The target is the SUKH-4 immunity protein of a toxin-antitoxin system from Pseudonocardiaceae.

Target sequence: MEPLELYEHSLSAPLDDLVVPSVQTMPPASVTSWRLPDADLRAYRRWGLPVIAPSELRPSFDAVIEDEDRVYYRLGTLSHADLVTAADTGTVEGFSTLETATVPRYWVNGSGALLVETAWRWYGVNTALRAAPFDDETYDRLDRFFELVREKDPTVGEDSLWWGLVEGW

Starting minibinder sequence: MKIYELFELVEELKKLSPEEFRKNMIKVHELIMEKKEEVYESPDATEEDFEEAFEVVRSFRKVFYERRQ

Predicted starting complex, target first:
Amino acid sequence: MEPLELYEHSLSAPLDDLVVPSVQTMPPASVTSWRLPDADLRAYRRWGLPVIAPSELRPSFDAVIEDEDRVYYRLGTLSHADLVTAADTGTVEGFSTLETATVPRYWVNGSGALLVETAWRWYGVNTALRAAPFDDETYDRLDRFFELVREKDPTVGEDSLWWGLVEGW
Amino acid sequence: MKIYELFELVEELKKLSPEEFRKNMIKVHELIMEKKEEVYESPDATEEDFEEAFEVVRSFRKVFYERRQ
Repeated sequence: MEPLELYEHSLSAPLDDLVVPSVQTMPPASVTSWRLPDADLRAYRRWGLPVIAPSELRPSFDAVIEDEDRVYYRLGTLSHADLVTAADTGTVEGFSTLETATVPRYWVNGSGALLVETAWRWYGVNTALRAAPFDDETYDRLDRFFELVREKDPTVGEDSLWWGLVEGW
Repeated sequence: MKIYELFELVEELKKLSPEEFRKNMIKVHELIMEKKEEVYESPDATEEDFEEAFEVVRSFRKVFYERRQ
């Protein structure tokens, strides 16, 4: 598939057509004990999350993080942050791993199901744009991806991880 | 390459003819991304290191948009 065809495909195709098994990470059975909304659990279990190299997204589904009275589940790492989902609500955040961070937490998605979709579309968009020539439209294509993310998830703004990835491309 | 040198390269892009800009912008972007990756993979990287790397990207992106029209 040509790079710009892959780009358009990544924006519009059903999620089942976007999954790439060689980079797919499925949750272990222990995730069934996590207190998450049913839609989020179904999404994690159906599609998993992509590995995005070199250090952008590494899924693991591997820990329970207790912070005072709140419980989070670690989904993996995203850039320099632990990617976590909150028990009960399923909201997704990044907890910075930088010891000097003045912003210890940042937003990702309003739900796990939206994270799953956004991550697979980003995998495709990022793959496509890395394969295409860098040209006058490259940043417009990245902005269009971010506009799509915001359309599907109104909780996403410029304080989000997704904007950080697009802006720093 | 050092961050201040990347900022200087971005400033030089502003002065190029349209054809020269197109020929040089790809290489300058590659150099910027190499530096950003170096920062992202550094175990000693600070918040200031990340902010400097992002500022170079923002500076490049601003020049890119200004030169399109």

All structures and binding changes here are computed, not measured, and reflect how a structure prediction model rates each variant's interface.

## Step 1: K36T and R61W

Together, K36T and R61W rank far worse than the starting design, which remains the incumbent. The binder's K36, in helix 2, hydrogen-bonds to the backbone of target G168. Its R61, in helix 3, lies against target Y139, forms a salt bridge with D143 and hydrogen-bonds to the V166 backbone. The variant cannot be placed reliably on the target. Both mutations remove a long, positively charged hydrogen-bond donor, and either could be responsible.

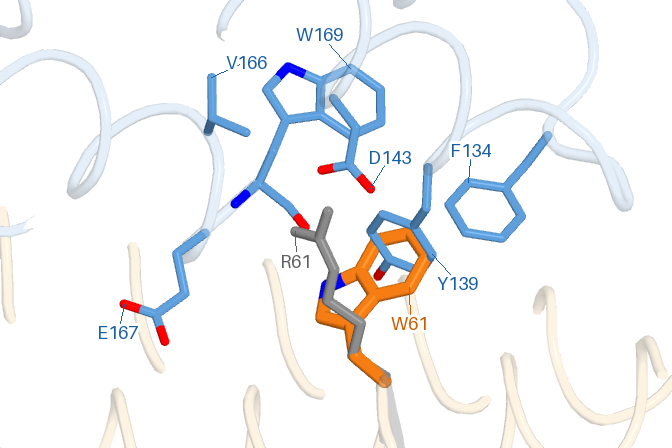
R61W, overlaid on the earlier design's pose near target Y139, D143, V166 and E167, with the old side chain gray, the new one orange and target residues blue. The close-ups each come from a single predicted structure, whose polar contacts are dashed; some don't hold up in repeat predictions, and the text doesn't count them.

## Step 2: R58Q

R58Q comes out far ahead in the prediction and becomes the incumbent. In helix 3, the arginine's salt bridge with target E167 gives way to a glutamine hydrogen bond with that residue's backbone. Binder R61 now also pairs with E167, so the change may free this carboxylate for a better-placed partner. Elsewhere, binder F54 gains contact with target W163 and binder E37 with target P54, while binder M33 loses target W169.

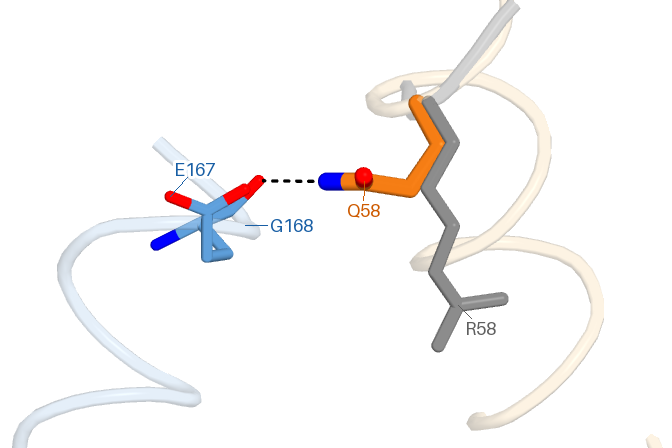
R58Q beside target E167 and G168.

## Step 3: E41D

E41D ranks about level with the incumbent and is not kept. Glutamate and aspartate at this helix 2 position both hydrogen-bond to target S55, so the shorter acid seems an adequate substitute. Binder F64 loses contact with target D135 at no evident cost.

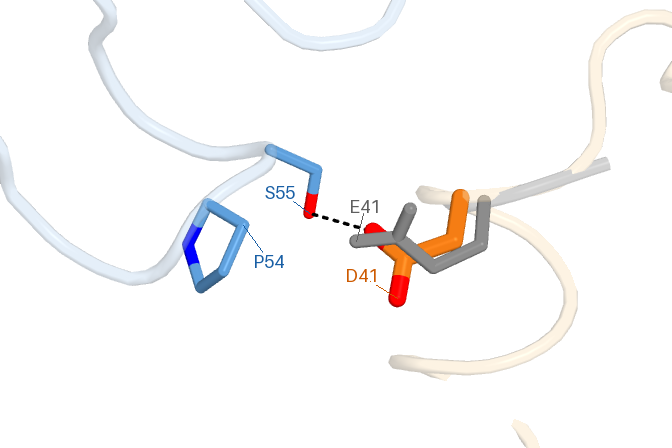
E41D beside target P54 and S55.

## Step 4: R61T

R61T underperforms badly in silico and is discarded. In the incumbent, binder R61 rests against target Y139 and E167, forms salt bridges with D143 and E167, and hydrogen-bonds to the V166 backbone. With threonine, the model finds no dependable binding arrangement. This mutation stands alone, so it shows how much the prediction relies on R61, probably because a short, neutral side chain supplies neither its reach nor its charge.

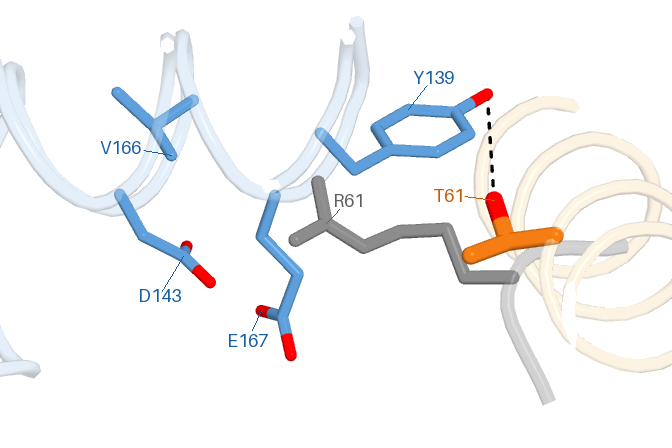
R61T with target Y139, D143, V166 and E167.

## Step 5: Y40Q and E47D

Y40Q with E47D is expected to enhance affinity, and both mutations enter the incumbent. Binder Y40, in helix 2, leans on target S79, whereas glutamine only grazes that residue and the P54 to E56 loop. In helix 3, aspartate keeps the glutamate's hydrogen bonds to the side chain and backbone of target T102, and lies against T100 and A101 instead of A101 and T102.

Binder M33 also regains target W169, and binder R61 loses its D143 salt bridge but gains a hydrogen bond to the target's E167 backbone. The benefit cannot be assigned to either mutation alone.

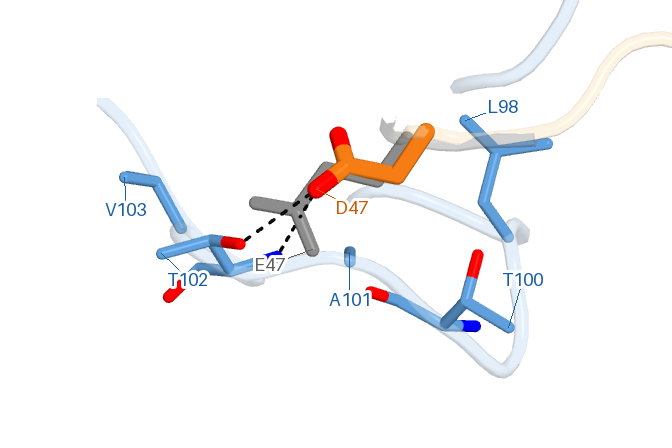
E47D beside target L98, T100, A101 and T102.

## Step 6: E41Y

E41Y ranks far worse, leaving the incumbent in place. Binder E41 now only brushes target P54 and S55, while tyrosine presses against both and hydrogen-bonds to S55. Other contacts appear too, but binder E37 loses its salt bridge with target R130, and binder E51 and R61 lose hydrogen bonds to target T102 and the E167 backbone, respectively. The bulky ring may shift the binder, making a closer local fit costly overall.

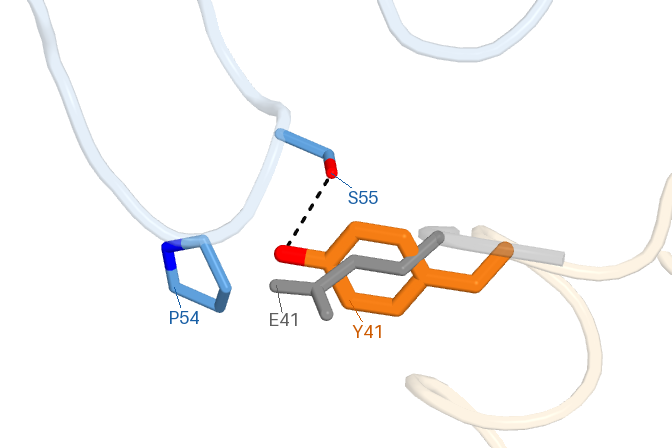
E41Y beside target P54 and S55.

## Step 7: F50Y

F50Y makes little difference to the ranking and is not adopted. Either ring at this helix 3 position sits against target H80 and L98, suggesting that the shared aromatic surface does the work. The added hydroxyl finds no hydrogen-bond partner on the target, and binder D47 loses a hydrogen bond to target T102.

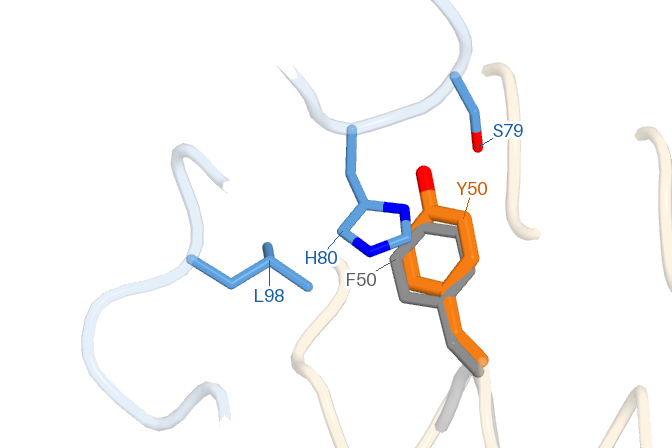
F50Y with target S79, H80 and L98.

## Step 8: E37M and E41S

The pair E37M and E41S comes out behind in the prediction, so the incumbent stands. Both lie in helix 2. Methionine preserves the binder's contact with target P54 but cannot form the glutamate's salt bridge with R130, and serine gives up the light contact with P54 and S55. Binder R61 also trades its hydrogen bond to the target's E167 backbone for a salt bridge with D143. Removing both acids may matter, but their effects are not separated.

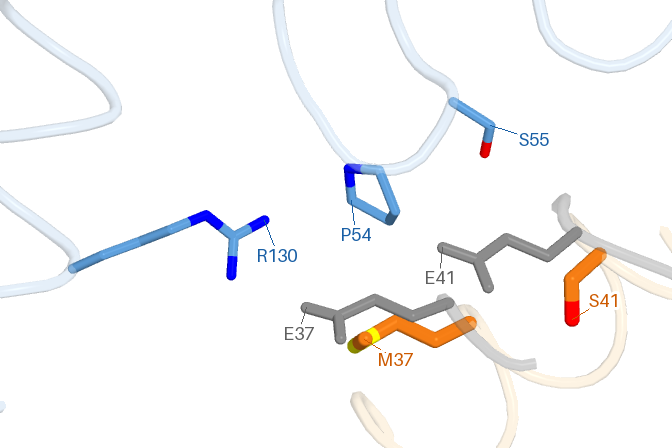
E37M and E41S near target P54, S55 and R130.

## Step 9: R22K

R22K leaves the ranking essentially unchanged and is not retained. The helix 2 arginine forms a salt bridge with target D136, while lysine has no lasting contact with the target. This ion pair therefore appears dispensable, as salt bridges often are when water competes for both partners.

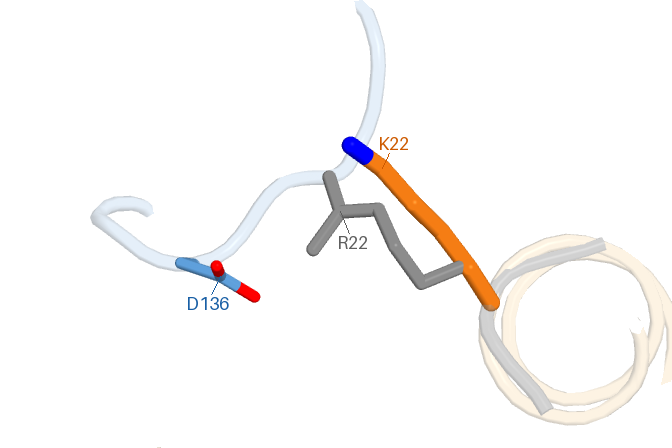
R22K near target D136.

## Step 10: R68M

R68M is expected to reduce affinity and is set aside. At the end of helix 3, binder R68 lies against target D136, hydrogen-bonds to its backbone and forms a salt bridge with D140. Methionine keeps only the nonpolar contact with D136, plausibly a poor exchange beside two acids. Other contacts also lapse, including that of binder M33 with target W169, so the cost may not be purely local.

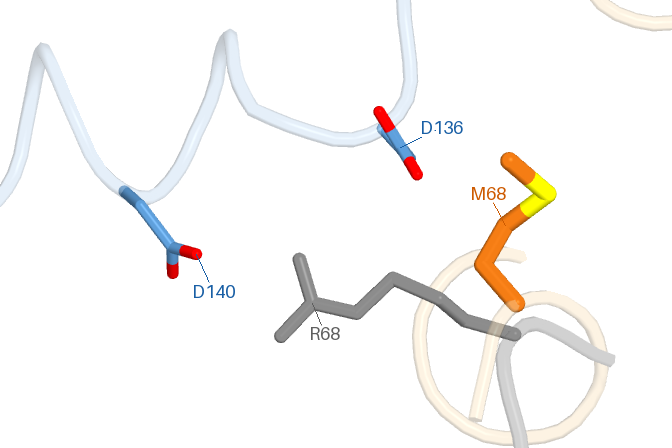
R68M beside target D136 and D140.

## Step 11: A45H and V57N

Combined, A45H and V57N fall far behind the incumbent in the prediction, and neither is kept. In a binder loop, histidine makes fuller contact with target L98 than alanine does. In helix 3, valine's close fit against target G168 is replaced by asparagine hydrogen bonds to the backbone of E167, G168 and W169.

Meanwhile, binder F54 loses target W163, and binder Q58 switches from the backbone of target E167 to its side chain. The new hydrogen bonds may not repay the cost of stripping water from asparagine, although the histidine could also be responsible.

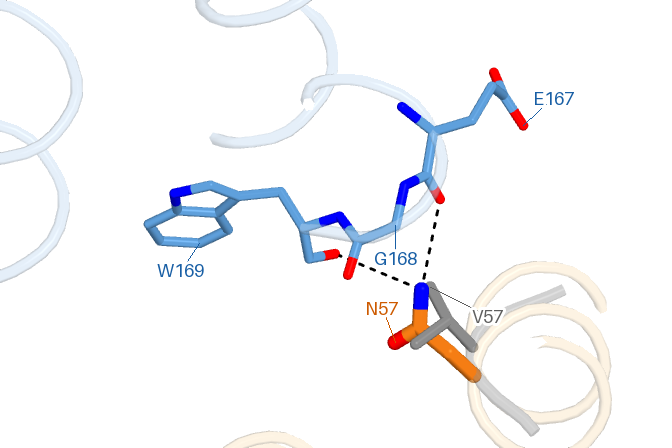
V57N beside target E167, G168 and W169.

## Step 12: K36A

K36A underperforms the incumbent by a wide margin in silico and is dropped. Alanine cannot make the lysine's hydrogen bond to the backbone of target G168 and has no steady partner of its own. Binder E37 and E51 also lose their links to target R130 and T102. G168 ends a target helix, where free carbonyls favor a positive donor, so K36 may anchor the binder there. Its loss could also have contributed in step 1.

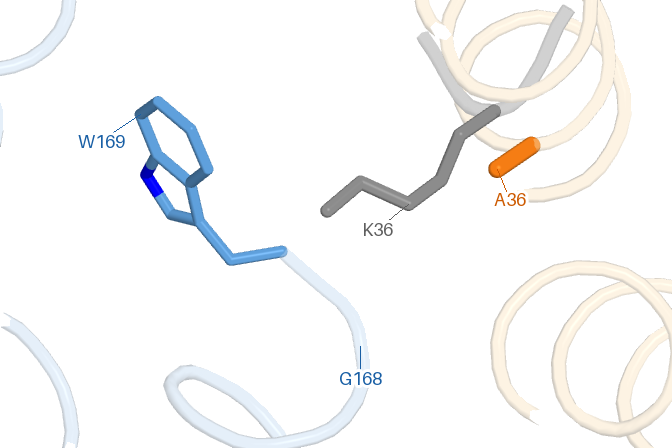
K36A near target G168 and W169.

## Step 13: E51Y and R61M

E51Y together with R61M ranks far worse, and the incumbent is unchanged. These helix 3 mutations remove the binder's hydrogen bond from E51 to target T102 and the polar links from R61 to target V166 and E167. No trustworthy complex emerges. Methionine has length but lacks arginine's charge and donors, which fits the result for R61T, though a contribution from E51Y cannot be excluded.

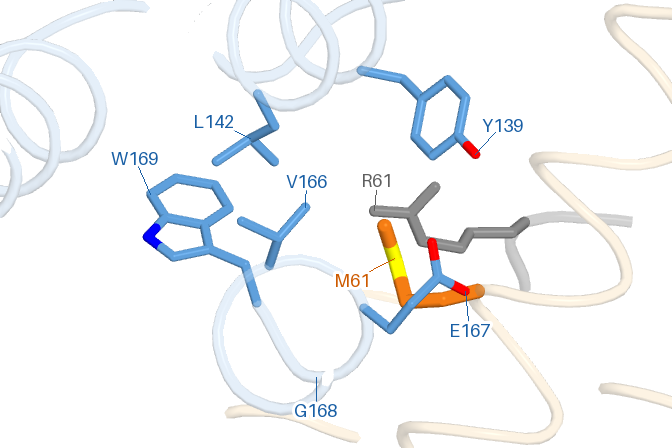
R61M with target Y139, V166, E167 and W169.

## Step 14: E37T

E37T performs about as well as the incumbent in silico and does not replace it. Threonine keeps the binder's contact with target P54 and gives up the salt bridge with R130. That bridge thus appears optional, and its loss alone is unlikely to explain the setbacks in steps 6, 8 and 12.

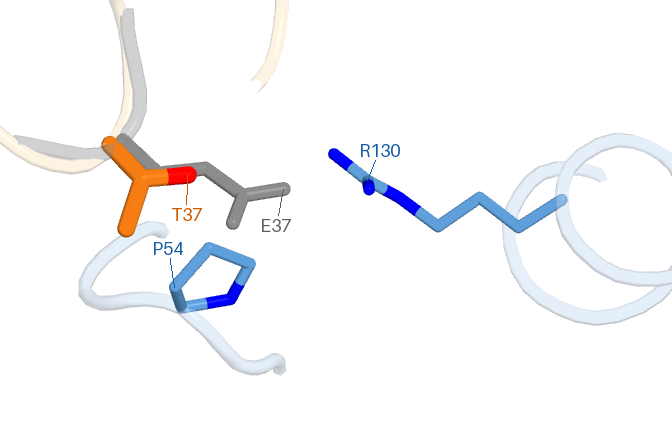
E37T near target P54 and R130.

## Step 15: F54K

F54K is expected to reduce affinity sharply and is not carried forward. The binder's phenylalanine, in helix 3, covers target W163, E167 and G168. Lysine exchanges this for a salt bridge with E167, while binder R61 loses its own bridge to that residue. The likely costs are lost aromatic packing and competition for the carboxylate, echoing step 2, where removing a neighboring positive charge helps.

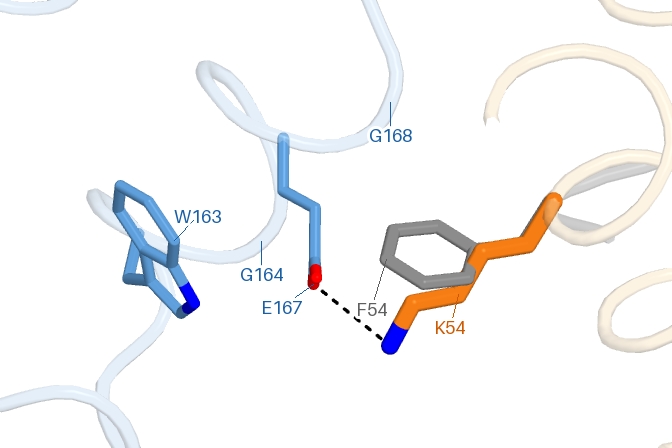
F54K beside target W163, E167 and G168.

## Step 16: H29F

With H29F the design ranks far worse, so the histidine stays. In helix 2, binder H29 nestles against target F134 and W169. Phenylalanine might seem suited to such aromatic neighbors, yet the model cannot settle on a bound pose. Histidine's smaller size or polarity may be needed: in the starting design it also hydrogen-bonds to target Y139 and the W169 backbone.

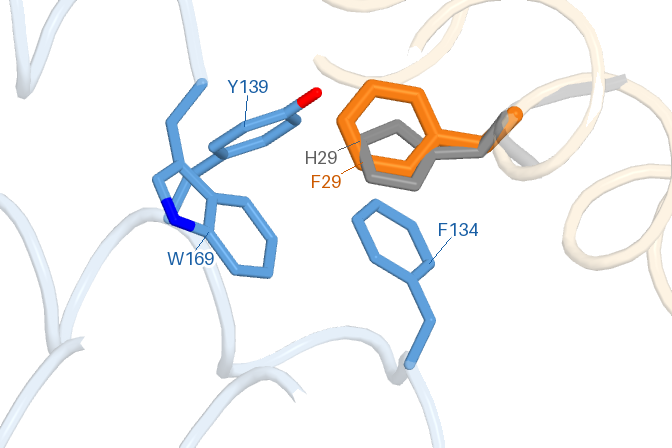
H29F, overlaid on the earlier design's pose, with target F134, Y139 and W169.

## Step 17: E37D

E37D outperforms the incumbent in silico and takes its place. Like glutamate, the binder's aspartate touches target P54 and forms a salt bridge with R130, so the contacts do not explain the gain. A shorter, less flexible acid may make the same interactions at a lower cost in mobility.

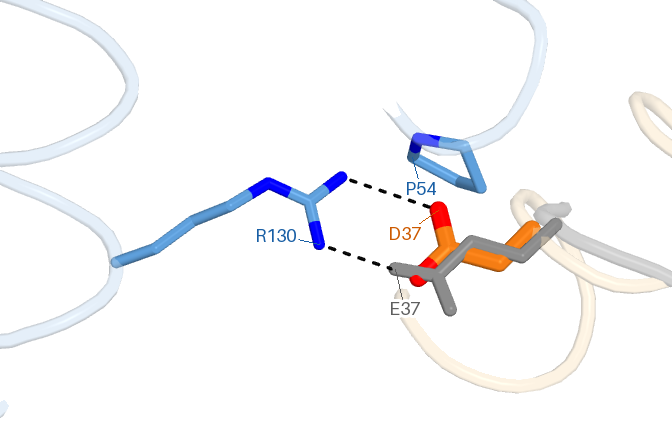
E37D beside target P54 and R130.

## Step 18: F50Y

Tried on the new incumbent, F50Y again ranks about the same and is not kept. The binder's tyrosine retains contact with target H80 and L98 and now reaches S79 as well. The site seems to have room for a hydroxyl without rewarding it.

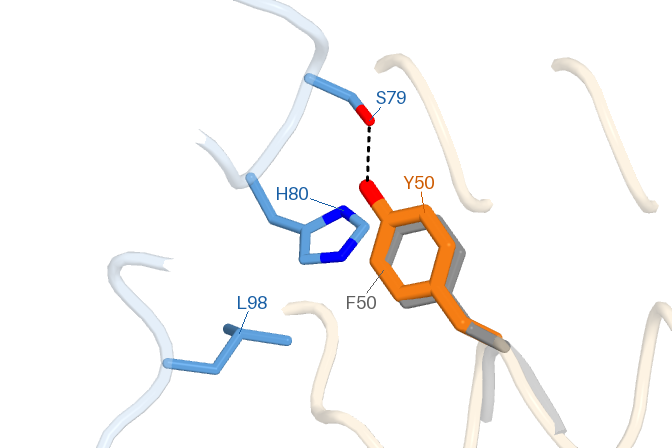
F50Y beside target S79, H80 and L98.

## Step 19: K15T

K15T comes out even in the prediction, and the incumbent is retained. Neither side chain at this helix 1 position holds a contact with the target, which fits the lack of effect. Binder Q40 picks up contact with target E56 without apparent benefit.

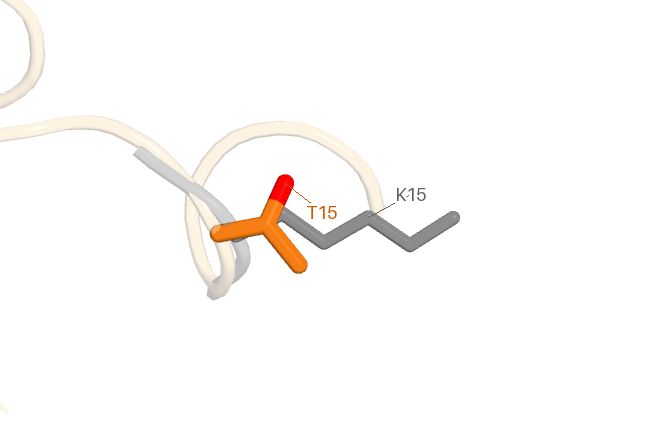
K15T, with no target residue close enough to be drawn.

## The resulting design

The best design carries E37D, Y40Q, E47D and R58Q. It ranks far better than the start, and its interface is predicted with confidence.

Final sequence: MKIYELFELVEELKKLSPEEFRKNMIKVHELIMEKKDEVQESPDATDEDFEEAFEVVQSFRKVFYERRQ

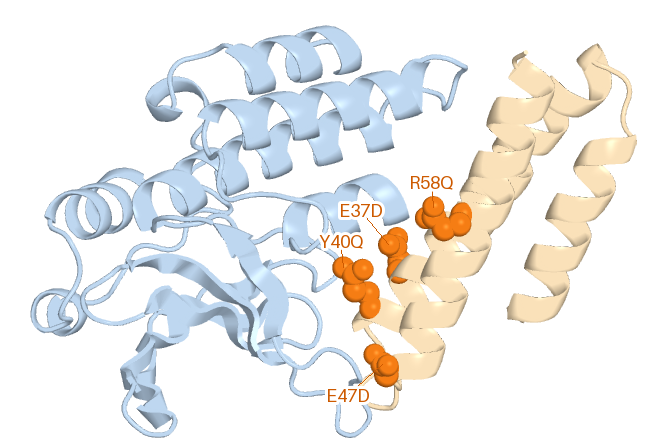
The whole final complex, with the target pale blue, the binder pale orange and side chains that differ from the start as orange spheres.

## What this target wants

The predictions favor a binder whose helices 2 and 3 engage the target's W163 to W169 segment and the nearby F134 and Y139. On the binder, they favor arginine at 61 for the V166 backbone and E167, lysine at 36 for the G168 backbone, phenylalanine at 54 over W163, and histidine at 29 against F134 and W169. Neutral glutamine is preferred to arginine at 58. Valine at 57 is worth keeping, though its replacement is tested only in a pair.

Farther out, the predictions favor binder R68 opposite target D140 and binder D37 by target P54 and R130. Binder position 50 accepts phenylalanine or tyrosine against target H80 and L98. Q40 and D47 are supported only together, and neither has a steady contact in the final model. Binder M25, M33, F60, F64 and Y65 add packing around target F134, Y139 and W169, but are untested.

The predictions argue against stripping the charged donors from binder positions 36, 61 and 68, placing positive charges at 54 or 58 that may compete with R61, and introducing phenylalanine at 29 or tyrosine at 41. They favor preserving the central packing and backbone hydrogen bonds over simply adding contacts.